# Substitutions at a nanobody's interface with an ASCH domain

An isoleucine on an exposed strand sits at the centre of this site, where side chains from two nanobody loops converge on it. It belongs to the target, an ASCH domain-containing protein from Alteromonadales.

Target sequence: MQPLNNQTEIALLISDFNKETDQAISSLPAWYFCDNEIDANDCAQLVLQKVKTATTSSLYWFEHNNEALPQVGDLNIFTNWQGKPLGIIETTDVTITPYNEITAAYAALEGEGDKSLAYWNKVHWAYYQRELADTPFQCNKTMPLVCERFKLIFTAAHPLQTRATNEK

Starting nanobody (VHH): QLQLVESGGGLVQPGGSLRLSCEASGFTSPPDWMGWYRQAPGKQRELVAFISSGGSPNYADSVKGRFTISRDNAKNTVYLQMNSLRPEDTAIYYCAAYYNESMSIYYYWGKGTPVTVSS

The predicted pose of the binder on its target:
């Protein structure tokens, strides 16, 4: 669920980004992480802190929602649970990897909990069970995961000098 | 030229078997994933089975236990052994290949091979 109550703020964020980067983007996708308010807001804060630089949905999620796979260079607005735009992330790496081949190094990029693979497995196994509950697919250890890495390149509330320009 | 060529489709009675093959040509290395989608008339395409270059298979629930996916990386070929076929398996079956390159995903589709299961 992604309420669009903040469309004016989204348009302003895109306008500010266009001015800063000399671009003419008319629209960008906007969405929140996870499937509940607490986790969505926690994940958004981790992205703002540049602790979270990856997100992982199952390939089945993309199939179920008729969503195109992410590609390097894609720009997305991430929001809090209520849809308030917080910043723009740019996709930097995408792979499709079996669940049981996710590494500790990759899990740490999601920045959640103690950043361990054990924590990642616990949270994500539970998450995928919920994500797939109403689909013809079941969570399993060989399922294809879309592993997306990204960088924060723009924020709605912070000076530009503290953003992704130092990451390149 | 990058091509995916399916073969092995046809007409079969319920409970019968078919083996689909898909040869990937023009690739410089094995695709990172190969697999099968299917599309029945008037329905959305659906994922049937997917297998990584390392041999890790995955299946939609509707085909588990009846279908077996395998691949031969030396031949860049993926196979789908379909057993205990049902009328609801009737569809055009498309081979798909996903290739990770330049930190992005590129994907390719075959032209499809029809499978009809009728009593």
């Amino acid at each position: 669920m992604q309420p669009l109550n903040n469309q004016t703020e989204i348009a302003l964020l895109i306008s500010d980004f266009n001015k800063e980067t000399d671009q003419a983007i008319s629209s960008l996708p906007a969405w929140y992480f996870c499937d509940n308010e607490i986790d969505a807001n926690d994940c958004a804060q981790l992205v703002l802190q540049k602790v979270k630089t990856a997100t992982t949905s199952s390939l089945y999620w993309f199939e179920h929602n008729n969503e195109a796979l992410p590609q390097v260079g894609d720009l997305n607005i991430f929001t809090n649970w209520q849809g308030k735009p917080l910043g723009i992330i740019e996709t930097t790496d995408v792979t499709i990897t079996p669940y049981n081949e996710i590494t500790a190094a990759y899990a740490a990029l999601e920045g959640e909990g103690d950043k361990s693979l054990a924590y990642w497995n616990k949270v994500h196994w539970a998450y995928y069970q919920r994500e797939l509950a109403d689909t013809p697919f079941q969570c399993n250890k060989t399922m294809p995961l879309v592993c997306e890495r990204f960088k924060l390149i723009f924020t709605a509330a912070h000076p530009l000098q503290t953003r992704a320009t130092n990451e390149k | 030229q990058l091509q995916l060529v399916e073969s092995g489709g046809g007409l079969v009675q319920p409970g019968g078997s078919l083996r689909l093959s898909c040869e990937a040509s023009g690739f410089t290395s094995p695709p990172d994933w190969m697999g099968w989608y299917r599309q029945a008339p008037g329905k959305q395409r659906e994922l049937v089975a997917f297998i990584s270059s390392g041999g890790s298979p995955n299946y939609a629930d509707s085909v588990k236990g009846r279908f077996t996916i395998s691949r031969d990386n030396a031949k860049n070929t993926v196979y789908l052994q379909m057993n205990s076929l049902r009328p609801e398996d009737t569809a055009i079956y498309y081979c798909a290949a996903y290739y990770n390159e330049s930190m992005s995903i590129y994907y390719y589709w075959g032209k499809g091979t029809p499978v009809t299961v009728s009593s």

Numbering runs sequentially along each chain and follows no antibody scheme. The isoleucine is target Ile96, and its strand meets Trp33 from the nanobody's CDR1 and Tyr98, Asn100, Met103 and Ile105 from CDR3. The framework and CDR2 cover a target helix bearing Leu59, Tyr60 and Glu63, along with the stretch from Pro136 to Pro144.

All structures and binding effects here are computed, and would need experiments to confirm them. Each variant is built on and compared with the reference, meaning the best design so far. Substitutions are always in the nanobody.

## 1. Tyr98Leu

Tyr98Leu, in CDR3, is predicted to be strongly beneficial. The tyrosine lies against target Leu69 and Ile96. Leucine keeps the Ile96 contact, while nanobody Tyr107 takes over at Leu69. A smaller aliphatic side chain probably fits this hydrophobic patch better and leaves room for its neighbour. This variant becomes the reference.

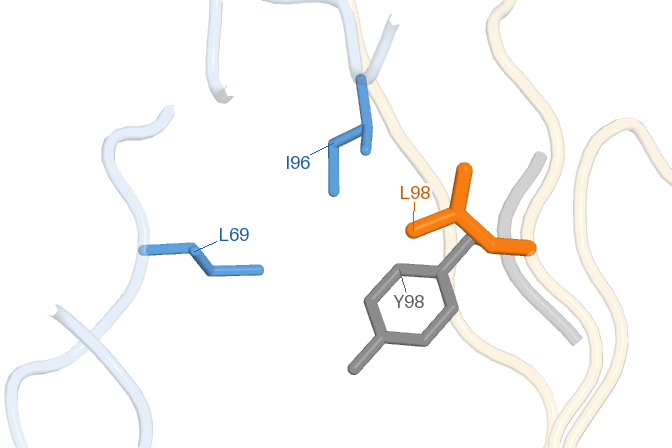
Tyr98Leu beside target Leu69 and Ile96, with the old side chain gray, the new one orange and target residues blue. Each close-up shows one of several predicted models, with close polar atoms joined by dashes; only those that persist from model to model count as bonds in the text.

## 2. Trp33Phe

With Trp33Phe in CDR1, computed binding goes up. The indole's hydrogen bond to the target Ile96 backbone is lost, but phenylalanine still touches Ile96, Pro98 and Pro144 and also reaches Thr97. Elsewhere, nanobody Tyr107 gains a hydrogen bond to target Glu63. The smaller ring seems to seat well enough to repay the lost bond, and it is carried forward.

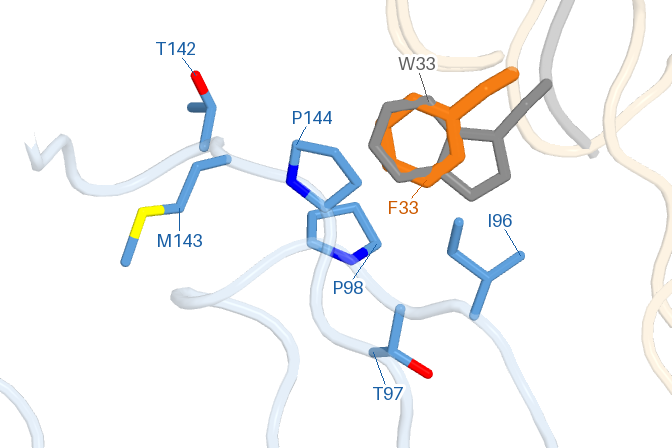
Trp33Phe among target Ile96, Thr97, Pro98 and Pro144.

## 3. Ile105Leu

The CDR3 substitution Ile105Leu is predicted to be neutral. Leucine stays against target Val94, Thr95 and Ile96 and gains a main-chain hydrogen bond with Val94, but gives up Leu69 and Val146. Better backbone pairing may simply offset the reduced packing. The reference keeps isoleucine.

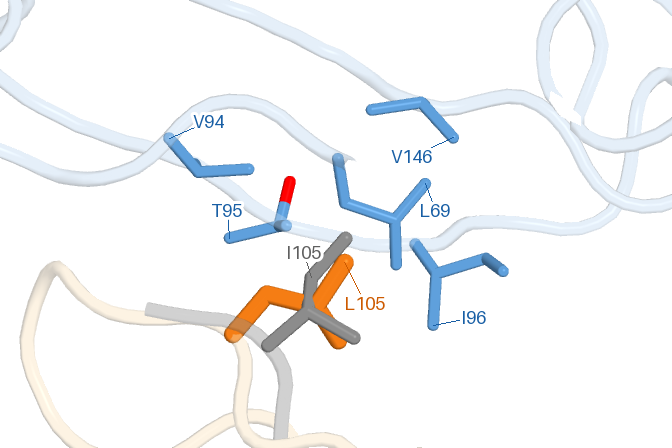
Ile105Leu with target Leu69, Val94, Thr95, Ile96 and Val146.

## 4. Phe33Val

Computed binding goes down sharply with Phe33Val. In the reference, this CDR1 ring spans target Ile96, Thr97, Pro98 and Pro144. The variant cannot be placed reliably on the target, so its contacts are unknown, though a short, branched valine presumably cannot cover the same surface. Phenylalanine stays.

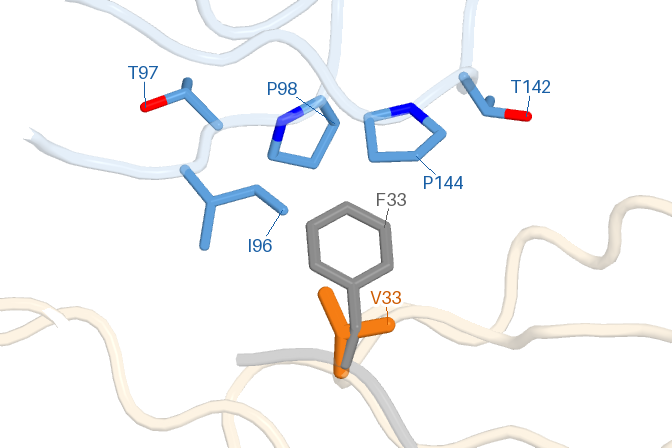
Phe33Val laid onto the reference pose, near target Ile96, Thr97, Pro98 and Pro144.

## 5. Asn100Glu

Asn100Glu, in CDR3, is predicted to be strongly deleterious. Asparagine rests on target Thr95 and hydrogen-bonds to the Ile96 backbone. Glutamate loses these interactions and brings a negative charge near target Asp93, where repulsion is likely. Nanobody Asp61 also loses its hydrogen bond to target Gln138, and Ile105 its contact with target Leu69. The substitution is dropped.

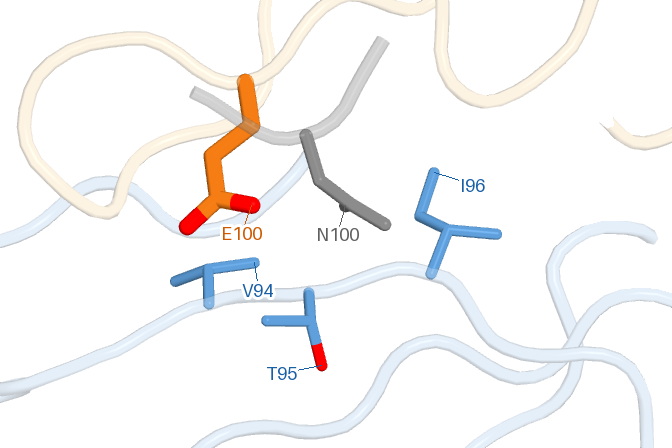
Asn100Glu alongside target Val94, Thr95 and Ile96.

## 6. Ile105Leu/Tyr107Arg

Together, the CDR3 substitutions Ile105Leu/Tyr107Arg are predicted to be beneficial. Arginine replaces the tyrosine's hydrogen bond to target Glu63 with a salt bridge and preserves the contact with Leu69. Leu105 again trades target Leu69 and Val146 for backbone pairing with Val94. Since that trade was neutral alone, the charge pair is the likelier source of the gain, although arginine is not tested separately. Both substitutions enter the reference.

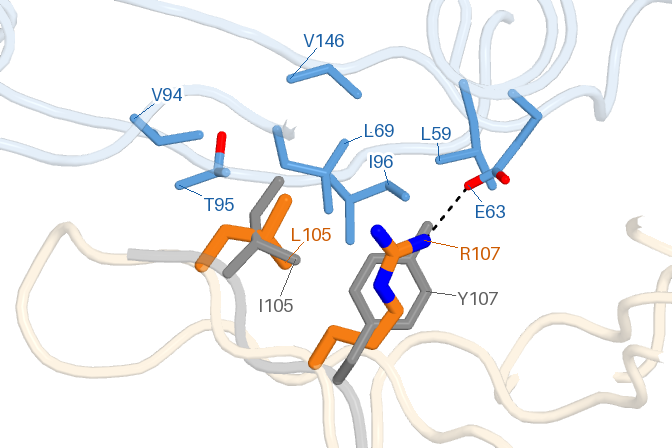
Ile105Leu/Tyr107Arg with target Glu63, Leu69, Val94, Thr95 and Ile96.

## 7. Asn100Tyr

With Asn100Tyr, computed binding goes down a long way. No dependable arrangement of the complex emerges, so there are no new contacts to interpret. Asparagine sits close to target Thr95 and the Ile96 backbone, and a bulky phenol may be unable to fit there and supply the same hydrogen bond. The reference is unchanged.

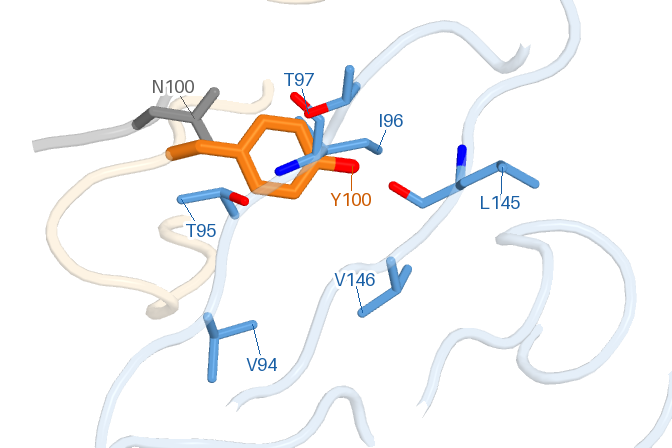
Asn100Tyr superimposed on the reference pose, near target Thr95, Ile96, Thr97 and Val146.

## 8. Ser56Tyr

Ser56Tyr, in CDR2, is predicted to be highly deleterious. Serine touches target Thr142, whereas tyrosine meets Ile25, outside the original site, and the nanobody shifts on the target. That movement suggests the original arrangement accommodates a large ring poorly here. Serine is retained.

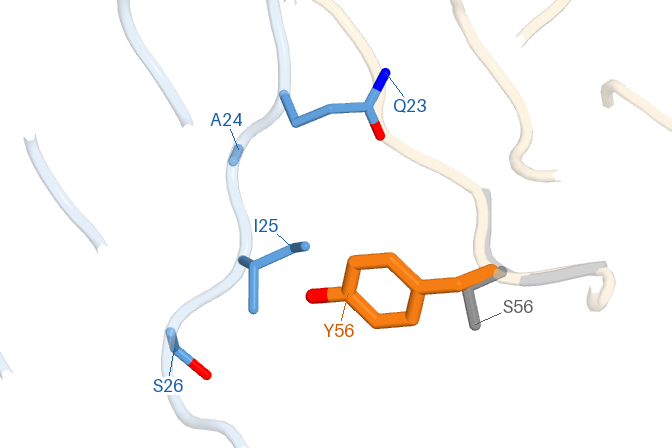
Ser56Tyr near target Gln23, Ala24, Ile25 and Ser26, with the reference nanobody laid onto the new pose.

## 9. Asn58Leu/Asn100Thr

Computed binding goes down steeply for Asn58Leu/Asn100Thr. In CDR2, Asn58 hydrogen-bonds to target Tyr60 and Asn140, while leucine offers only nonpolar contact with Tyr60 and Pro144. In CDR3, threonine still touches target Thr95 but loses the bond to the Ile96 backbone. Nanobody Leu105 exchanges target Thr95 for Leu69, and Asp32 comes against target Ile96. Lost hydrogen bonds are a plausible cause, but this pair cannot apportion the cost. Neither substitution is kept.

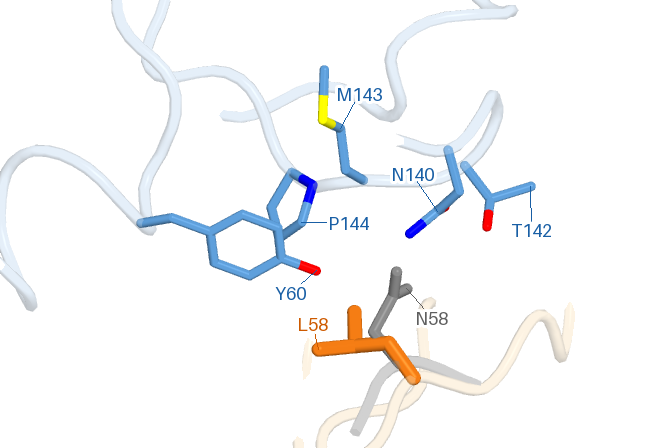
Asn58Leu among target Tyr60, Asn140, Thr142 and Pro144.

## 10. Ser104Met

Ser104Met leaves computed binding essentially unchanged. This CDR3 serine only grazes target Val72 and Val94, and the longer methionine makes fuller contact with Val72. The added burial may be too peripheral to outweigh the cost of ordering a flexible side chain. The reference keeps serine.

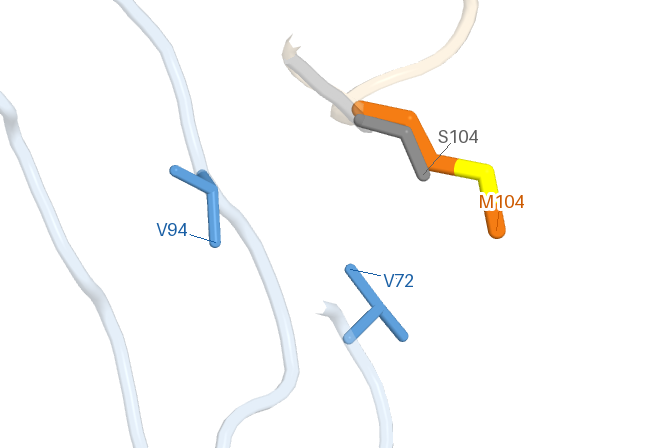
Ser104Met next to target Val72 and Val94.

## 11. Asn100Thr/Met103Gly

The CDR3 pair Asn100Thr/Met103Gly is predicted to be strongly deleterious. Threonine hardly reaches the target strand and makes no bond to its Ile96 backbone. Glycine preserves the main-chain bond with target Val94 but has no side chain to lay against Asp93. Nanobody Leu105 also loses its pairing with target Val94 and its contact with Thr95. CDR3 appears to loosen, and new hydrogen bonds from CDR2 to target Thr142 do not make up for it. The pair is set aside.

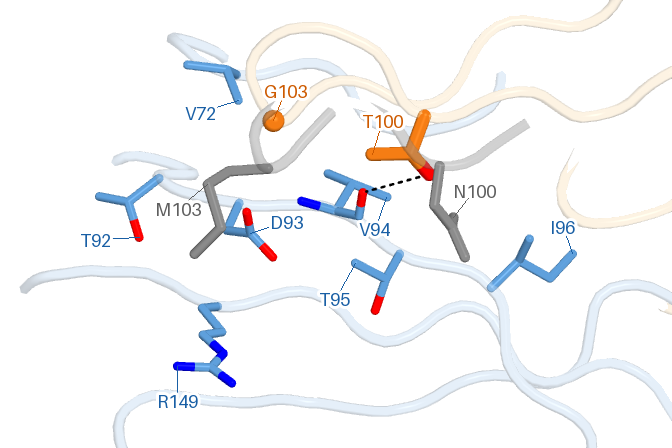
Asn100Thr/Met103Gly along target Asp93, Val94, Thr95 and Ile96.

## 12. Leu105Tyr

With Leu105Tyr in CDR3, computed binding goes down. Tyrosine keeps the backbone pairing with target Val94, reaches Leu69, and hydrogen-bonds to Gln71 and the Pro70 backbone. However, it leaves target Thr95, and nanobody Leu98 parts from target Leu59. The new polar contacts may be worth less than the packing they disturb, so leucine stays.

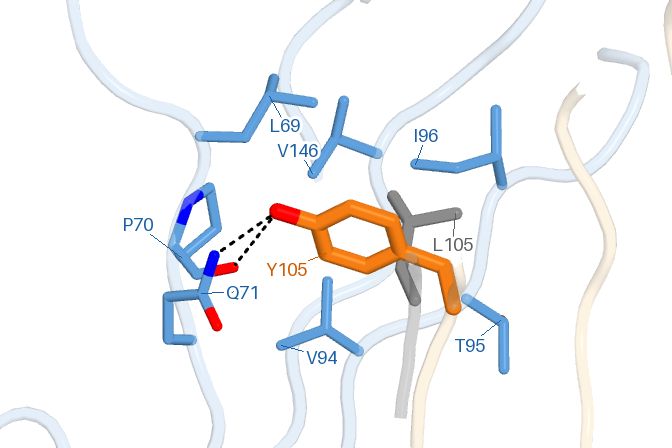
Leu105Tyr with target Leu69, Pro70, Gln71, Val94 and Thr95.

## 13. Ser52Thr

Ser52Thr, in CDR2, is predicted to be neutral. Serine lies at the edge of contact with target Pro98, and threonine, larger by a methyl group, closes the gap. There seems to be room for this small addition but little to gain from it, and it is not adopted.

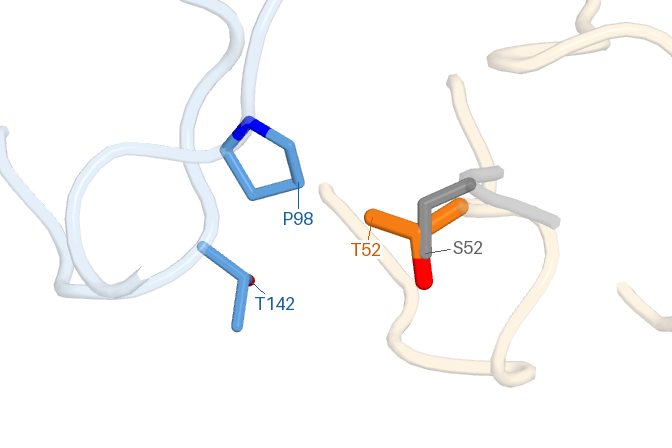
Ser52Thr beside target Pro98 and Thr142.

## 14. Asp32His

The CDR1 substitution Asp32His is predicted to be deleterious. Either side chain merely brushes target Ile96, so direct contacts do not explain the result. The effect may pass through CDR3, where Asn100 loses its bond to the target Ile96 backbone and Leu105 loses its Val94 pairing and Thr95 contact while picking up Leu69. Aspartate, which perhaps helps position that loop, remains.

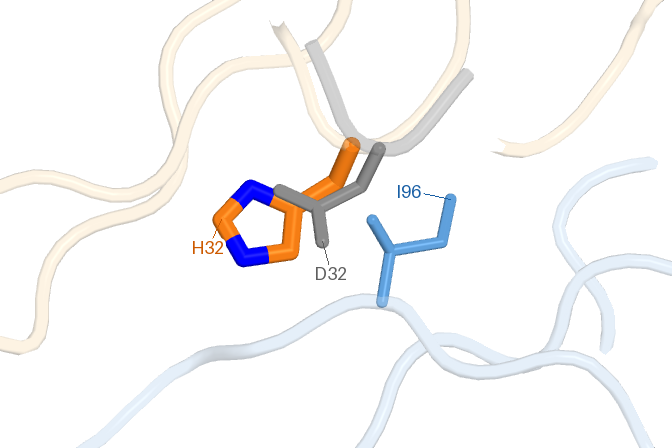
Asp32His near target Ile96.

## 15. Phe33Met/Asn58Tyr

Phe33Met/Asn58Tyr sends computed binding down sharply. Methionine retains target Ile96, Pro98 and Pro144 but misses Thr97. Tyrosine gives up the asparagine's hydrogen bonds to target Tyr60 and Asn140, lying instead along Phe137, Asn140, Met143 and Pro144 and bonding to the Gln138 backbone. Nanobody Asn100 switches its hydrogen bond from target Ile96 to Val94, and framework Leu47 leaves target Tyr60. Either substitution could drive this widespread disturbance, and neither is carried forward.

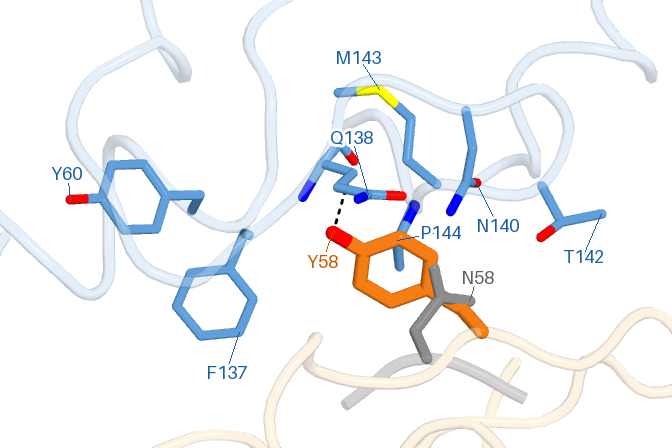
Asn58Tyr among target Tyr60, Phe137, Gln138, Asn140 and Pro144.

## 16. Ser52Ile

Ser52Ile is predicted to be highly deleterious. Where serine scarcely meets target Pro98, isoleucine presses against Ile96, Pro98 and Pro144. Nanobody Phe33 loses target Thr97, Pro98 and Pro144 and meets Leu59 instead, while nanobody Phe50 gains target Tyr60 and Pro144. Since threonine is tolerated, the likely problem is isoleucine's extra bulk pushing Phe33 from its seat. Serine stays.

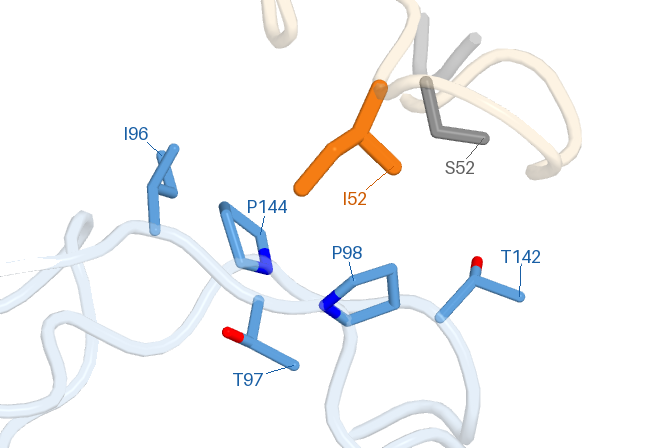
Ser52Ile with target Ile96, Thr97, Pro98 and Pro144.

## 17. Met103Leu

Computed binding holds about level with Met103Leu in CDR3. Like methionine, leucine leans on target Asp93 and pairs with the Val94 backbone, and nanobody Asp61 adds packing against target Gln138. Either hydrophobic side chain seems adequate here, and the reference keeps methionine.

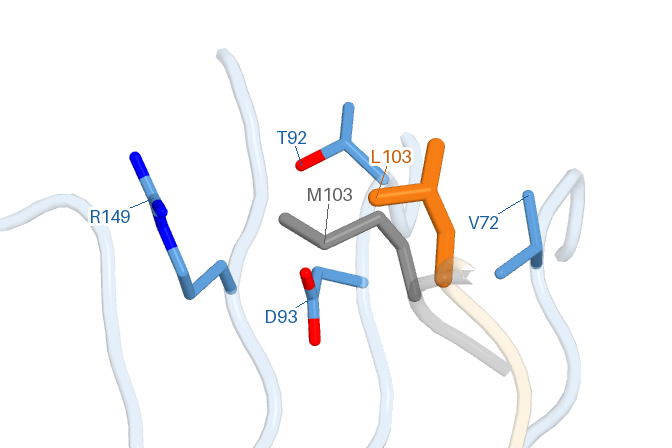
Met103Leu beside target Val72, Thr92, Asp93 and Arg149.

## 18. Asn100Thr

On its own, Asn100Thr is predicted to be deleterious. Threonine only skims the target strand, losing the hydrogen bond to Ile96, and nanobody Leu105 loses its pairing with target Val94 and its contact with Thr95. Gains elsewhere, including a bond from the nanobody's Pro57 backbone to target Thr142, do not compensate, so asparagine stays. The loss is smaller than in variants 9 and 11, suggesting that Asn58Leu and Met103Gly each added a cost there.

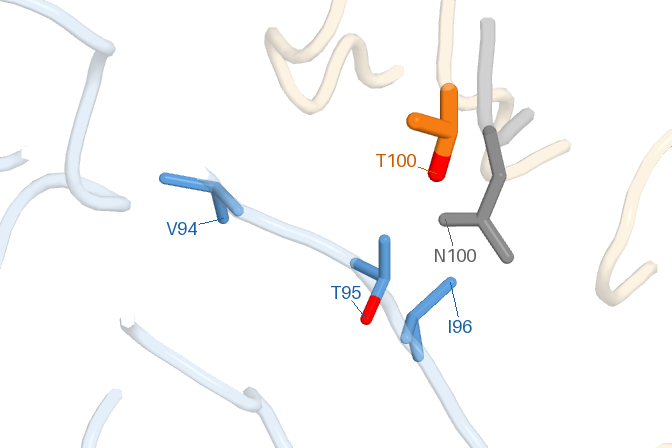
Asn100Thr alongside target Val94, Thr95 and Ile96.

## What this target wants from a binder

The best design is variant 6, which carries Trp33Phe/Tyr98Leu/Ile105Leu/Tyr107Arg. Its predicted binding is far better than that of the starting nanobody, and its interface is modelled with confidence.

Final sequence: QLQLVESGGGLVQPGGSLRLSCEASGFTSPPDFMGWYRQAPGKQRELVAFISSGGSPNYADSVKGRFTISRDNAKNTVYLQMNSLRPEDTAIYYCAALYNESMSLYRYWGKGTPVTVSS

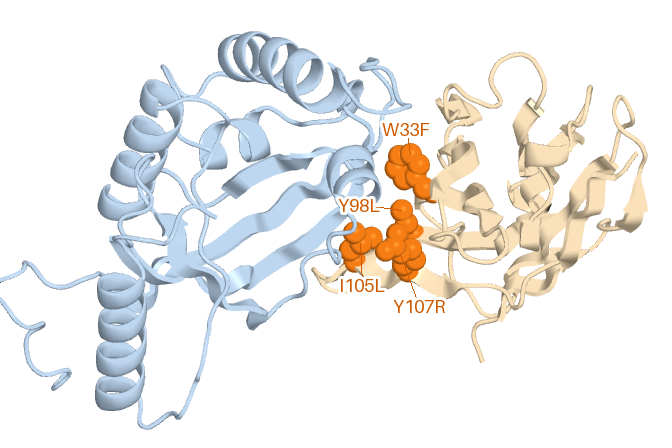
The whole final complex, with the target pale blue, the nanobody pale orange and side chains that differ from the start as orange spheres.

Around target Ile96, the predictions favor hydrophobic side chains of well-matched size: phenylalanine at nanobody position 33, leucine at 98, and leucine or isoleucine at 105. They also favor CDR3 lying close along the target strand, with the backbones of 103 and 105 paired to target Val94 and the Asn100 side chain bonded to the Ile96 backbone. Methionine and leucine serve about equally at 103.

At the target helix, the predictions favor Arg107 opposite Glu63, which framework Tyr37 also engages. Nanobody Asn58 appears worth keeping as a polar link to target Tyr60 and Asn140, although it was changed only in pairs. Framework Leu47, Ala60 and Asp61 cover the target loop around Phe137 and remain untested.

The predictions disfavor a small valine at nanobody position 33, bulk at 52, 56 or 105, histidine at 32, and every replacement tried at 100, especially a large ring or an acid near target Asp93. Added contact brings no computed benefit in itself, and tends to come with a loss when it displaces Phe33 or loosens CDR3 from the strand.